The chemical problem at this site on ferrous iron transport protein A from Clostridium is that it mixes three kinds of surface: a strand edge offering backbone hydrogen bonds, a largely nonpolar patch beside it, and a helix rich in charged side chains. Here a 77-residue minibinder spans all three.

Target sequence: MKLHEAELLSTVKVIDIKAQGELRRRFFDLGIIEGTDIKVLYGGPFGDPRAYLIRGTVIAIREEECEEIEVI

Starting binder: GRPKLREWVRIIFTFDSGDDVDEEFEDSLNFVKEFAKFQKKTILQMSVINTPYSEYFGSPEDTDESLFVFDVLVEDQ

Predicted starting complex, target first:
């Protein structure tokens, strides 16, 4: 599934990153790589962006970017 | 569960440098407040910086992105 499809308060694992170019590098800078565990913390009033716990830091990620991250 | 613990939480927002910085800040600040409420935490202290993406990560590439980096001291309610 895509990252933004994960339920609030669930923990998912990155299995693939479809992004190319600068977005792919940005994910790597943020610690988002194959095998990374991500916990979904908060969705906001409009559901976007959502807060994710990634390697001890909370990252706000927009749905458009989450579509490029496959999780299980 | 332990009694009221305090912890520092770092929260990062990326935004395009061409966006309205004041609007992006207000949105991110509101997000931080609502996030703390949802997590049942009380905010005791908060700091924020606005920095170019490339400076924060040391990237040599030209990018039109910036970050708000919030450091928030929270306590369990």
């Amino acid at each position: 599934m895509k990252l933004h499809e994960a339920e609030l308060l669930s923990t998912v694992k990155v299995i693939d990153i479809k992004a190319q170019g600068e977005l792919r590098r940005r994910f790597f800078d943020l610690g988002i790589i194959e095998g990374t565990d991500i916990k979904v913390l908060y969705g906001g009033p409009f559901g976007d962006p959502r807060a994710y716990l990634i390697r001890g830091t909370v990252i706000a990620i927009r749905e458009e970017e989450c579509e490029e991250i496959e999780v299980i | 569960g332990r009694p009221k613990l305090r912890e520092w939480v770092r929260i990062i927002f990326t935004f395009d440098s061409g966006d309205d910085v004041d609007e992006e800040f207000e949105d991110s600040l509101n997000f931080v407040k609502e996030f703390a409420k949802f997590q049942k935490k009380t905010i005791l202290q908060m700091s924020v910086i606005n920095t170019p993406y490339s400076e924060y990560f040391g990237s040599p590439e030209d990018t039109d992105e910036s970050l708000f980096v919030f450091d928030v001291l929270v306590e369990d309610q």

Every verdict on binding comes from a prediction, as does every structure; nothing is measured.

At the start, the binder's first strand pairs with the target's strand edge, with binder R10 and I12 hydrogen-bonding through their backbones to target V58 and, for I12, A60. The binder's first helix lays F31, E34, F35 and F38 around target Y42. Binder Y53, F57, E61 and E65 face the charged helix. Each variant is compared with the working design, the best so far, which changes only when a variant outranks it.

## Variant 1: I12->F

I12->F is expected to reduce affinity. The binder's isoleucine sits against target T57 and I59 within the strand pairing, and the phenylalanine version cannot be placed reliably. A plausible reading is that a compact, beta-branched side chain suits this spot better than a ring.

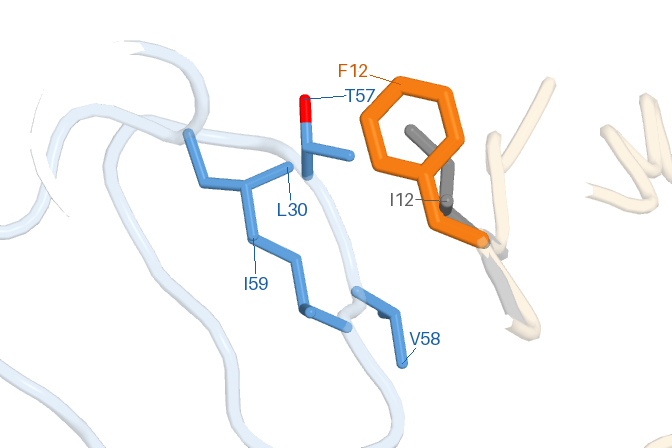
Binder I12->F near target L30, T57, V58 and I59, with the old side chain gray, the new one orange and target residues blue. These views use one predicted model apiece and draw its polar contacts as dashes; some don't hold up in repeat predictions, and the text doesn't count them.

## Variant 2: E34->W

With E34->W, the design ranks worse. The glutamate on the binder's first helix leans on target Y42. Tryptophan could in principle stack on a tyrosine, but the modelled complex is too uncertain for contacts to explain the result.

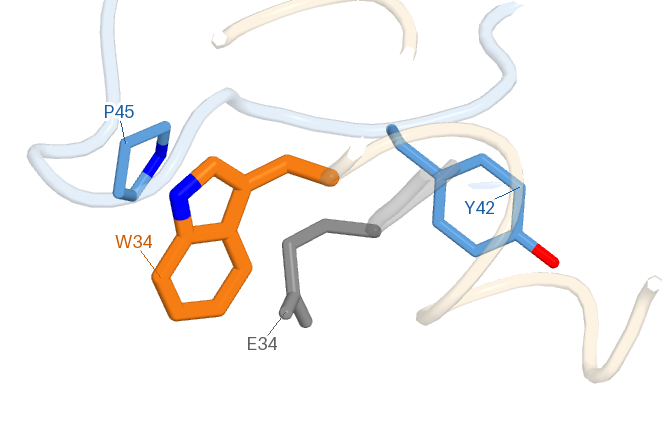
Binder E34->W beside target Y42 and P45.

## Variant 3: I12->F and F35->K

Together, I12->F and F35->K are predicted to weaken binding greatly. Binder I12 holds the target strand, while F35 nestles among target L41, Y42, A51 and V58. No dependable pose emerges. The drop exceeds that for I12->F alone, suggesting an added cost for putting a charge into this nonpolar patch.

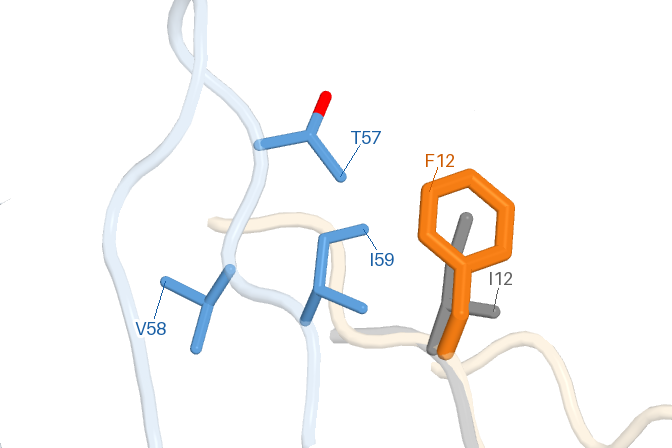
Binder I12->F near target T57, V58 and I59, with the variant laid onto the earlier design's pose.

## Variant 4: R10->I and E65->Y

The pair R10->I and E65->Y ranks worse. Beforehand, binder R10 lies against target T57, and E65, on the binder's third strand, forms a salt bridge with target R26. Where the replacements sit is unclear, and neither can be blamed alone.

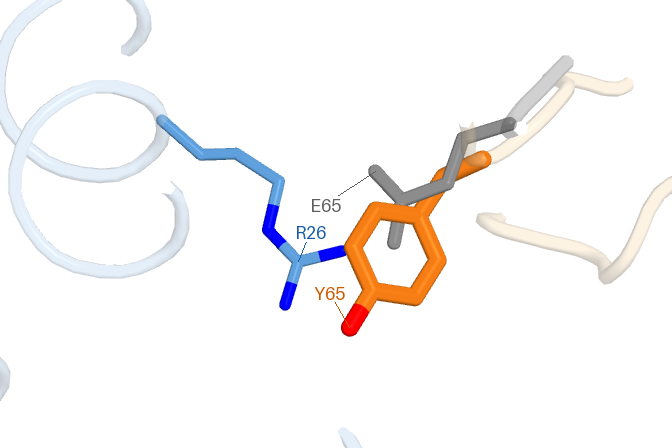
Binder E65->Y next to target R26.

## Variant 5: I11->W and F57->W

A large reduction in affinity is expected from I11->W with F57->W. Binder I11 rests on target V58, and F57, on the binder's second helix, covers target D29 and L30. One or both indoles may be too bulky, though there is no trustworthy model to check this against.

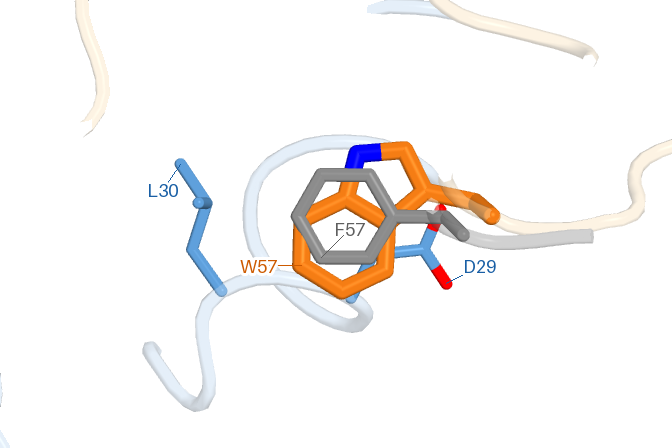
Binder F57->W beside target D29 and L30.

## Variant 6: R10->Y

R10->Y is predicted to weaken binding. The arginine touches target T57 and bonds through its backbone to target V58. Tyrosine has the same backbone groups, so the cause presumably lies in the side chain, but its placement remains unresolved.

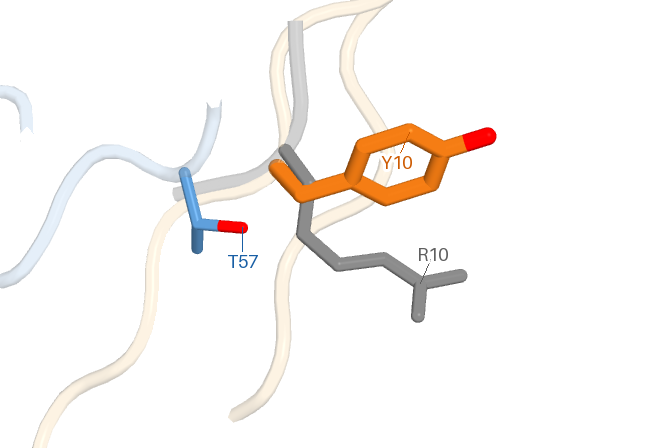
Binder R10->Y next to target T57.

## Variant 7: T14->I

T14->I ranks far better. The threonine, on the binder's first strand, only grazes target R26 and R62, whereas isoleucine settles against target L30. It keeps the beta branching that strands favor and replaces a hydroxyl with hydrocarbon, probably giving that leucine a nonpolar partner. I14 joins the working design.

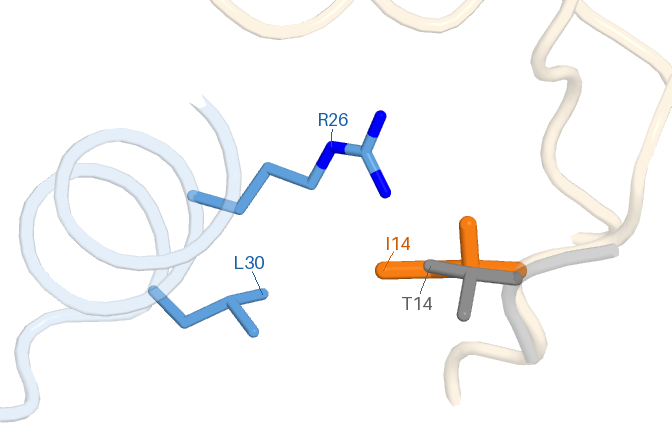
Binder T14->I with target R26 and L30.

## Variant 8: F38->Y

Affinity is expected to fall with F38->Y. On the binder's first helix, phenylalanine contacts both target L8 and Y42, while tyrosine keeps only Y42. The added hydroxyl may be unwelcome beside the target's leucines.

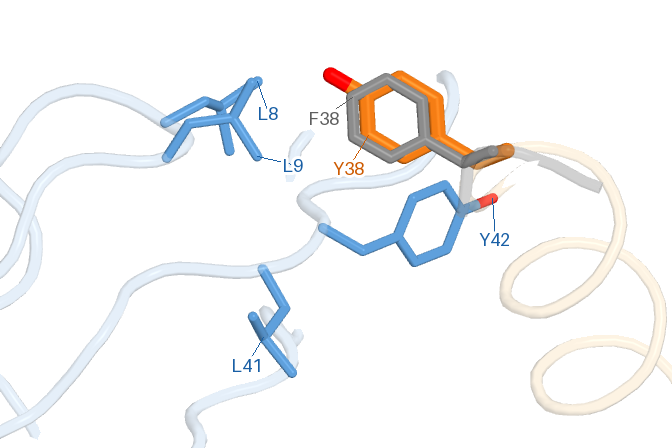
Binder F38->Y among target L8, L9, L41 and Y42.

## Variant 9: E65->W

E65->W is predicted to strengthen binding. The binder trades its salt bridge to target R26 for an indole lying against target E22 and R26, and a close approach of like charges, binder E61 and target E22, disappears. Long charged side chains have hydrocarbon stems, and covering them may be worth more than an exposed ion pair. W65 is carried forward.

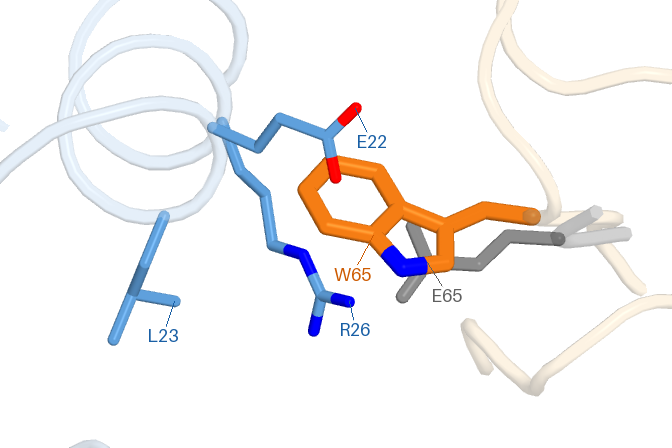
Binder E65->W with target E22, L23 and R26.

## Variant 10: I11->Q and F13->M

Combining I11->Q with F13->M ranks far worse. Glutamine still meets target V58, but methionine hardly reaches target A60, where the phenylalanine rests. Binder I12 also loses its contact with target I59 and its backbone bond to A60, and binder Q39 lets go of target L41. The strand pairing seems to loosen, through either mutation or both.

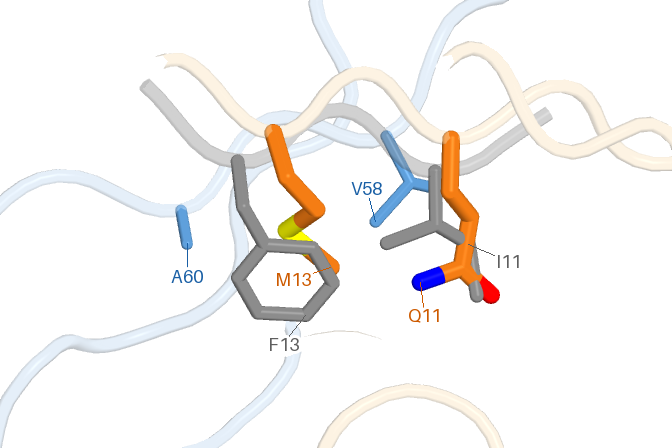
Binder I11->Q and F13->M beside target V58 and A60.

## Variant 11: I12->F and Y53->K

Much weaker binding is predicted for I12->F plus Y53->K. Besides altering the side chain against target T57 and I59, this removes a second-helix tyrosine that lies across target R26 and D29 and hydrogen-bonds to the latter. Lysine might pair with that aspartate, but no convincing complex results, and its share of the loss is not isolated.

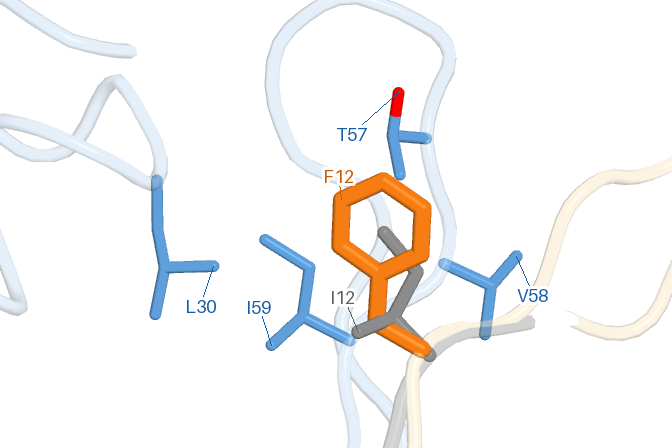
Binder I12->F near target L30, T57, V58 and I59.

## Variant 12: Q39->S and E61->D

Q39->S with E61->D is expected to reduce affinity. Q39, on the binder's first helix, hydrogen-bonds to the backbone of target L41, and E61, in a binder loop, forms a salt bridge with target R25. Neither replacement keeps a stable contact, most likely because both are shorter.

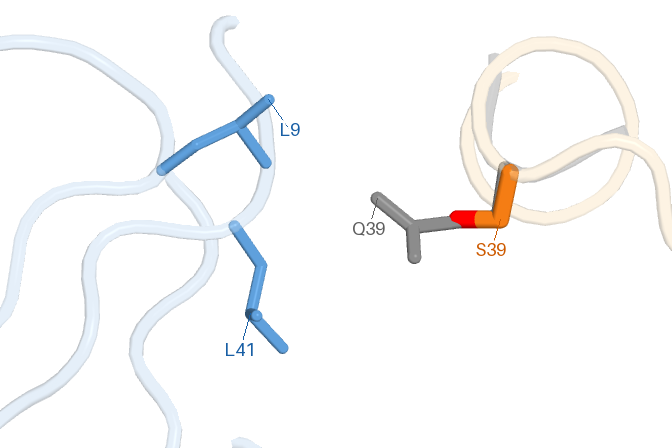
Binder Q39->S near target L9 and L41.

## Variant 13: F31->A

The design ranks far worse with F31->A. This first-helix ring touches target Y42, P49, R50, A51 and A60, and alanine holds on to none of them. Binder F35 shifts from target L41 and V58 toward G43, and binder R10 loses target T57. The ring appears to be an anchor that also positions other contacts.

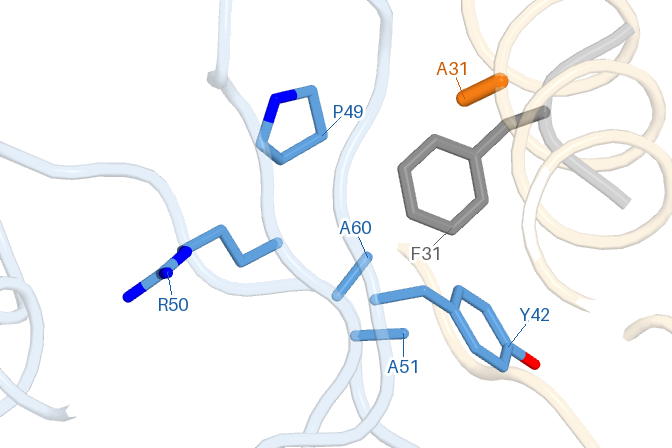
Binder F31->A among target Y42, P49, R50, A51 and A60.

## Variant 14: Q39->M

Predicted binding weakens with Q39->M. Methionine is about as long as glutamine but cannot donate a hydrogen bond to the backbone of target L41, and it merely brushes that residue. This points to the amide as the useful feature.

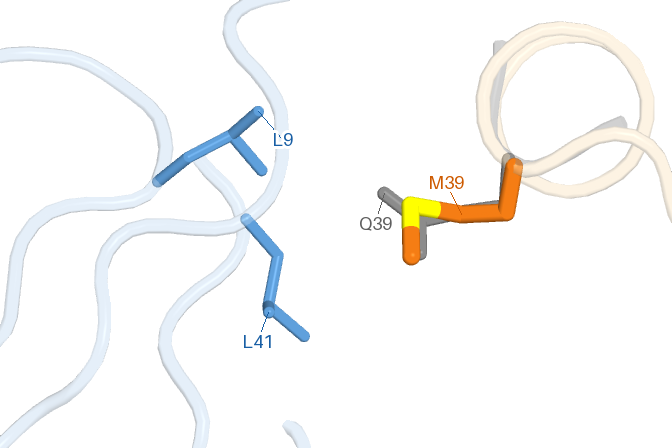
Binder Q39->M near target L9 and L41.

## Variant 15: F13->W and F35->L

F13->W together with F35->L is expected to enhance affinity. Tryptophan keeps target A60 and extends to P49, while leucine retains target L41, Y42 and A51 but gives up V58. Elsewhere, target R62 gains a backbone hydrogen bond with binder I14 and recovers the salt bridge with binder E24 present at the start, and binder F38 reaches target L9. Enlarging one side chain while trimming another may let the binder seat better, though their effects cannot be separated. Both enter the working design.

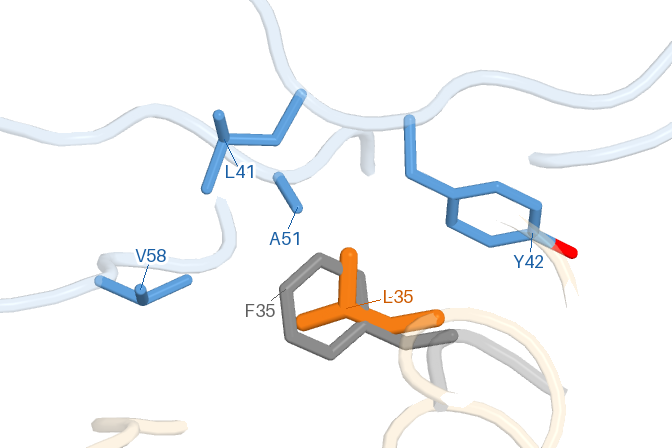
Binder F35->L among target L41, Y42, A51 and V58.

## Variant 16: V9->A and R10->E

V9->A with R10->E ranks worse. On the binder's first strand, alanine loses the valine's faint contact with target V58. Glutamate preserves the arginine's contacts with target T57 and V58 and even adds a hydrogen bond to T57, so the contacts do not readily explain the result.

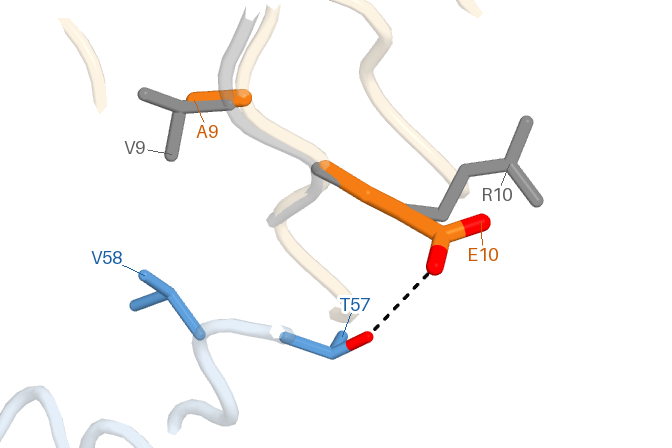
Binder R10->E and V9->A beside target T57 and V58.

## What this target wants

The best design overall is variant 15, which carries F13->W, T14->I, F35->L and E65->W and ranks far better than the start.

Final binder: GRPKLREWVRIIWIFDSGDDVDEEFEDSLNFVKELAKFQKKTILQMSVINTPYSEYFGSPEDTDWSLFVFDVLVEDQ

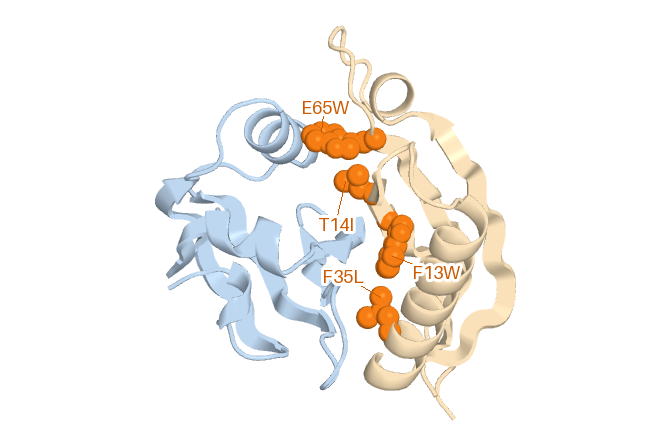
The whole final complex, with the target pale blue, the binder pale orange and side chains that differ from the start as orange spheres.

The predictions favor a binder strand paired with the backbone of target V58 and A60 and lined with nonpolar side chains. That means isoleucine at binder positions 11, 12 and 14, the last reaching target L30, and an aromatic ring at 13. Arginine remains preferred at binder position 10, for unclear reasons.

Around target Y42, they favor phenylalanine at binder positions 31 and 38, a nonpolar residue at 35 (leucine when paired with W13), and glutamine at 39 to bond with the target backbone. Along the charged helix, the best design presents broad rings at binder Y53, F57 and W65, while binder E61 and E24 pair with target R25 and R62, respectively.

The predictions argue against cutting binder F31 down to alanine, removing the amide at 39, adding a hydroxyl at 38, or placing the tested aromatics at 10, 12 or 34. Lysine at 35 or 53, glutamine or tryptophan at 11 and a shorter acid at 61 also look unfavorable, although that evidence comes only from paired mutations.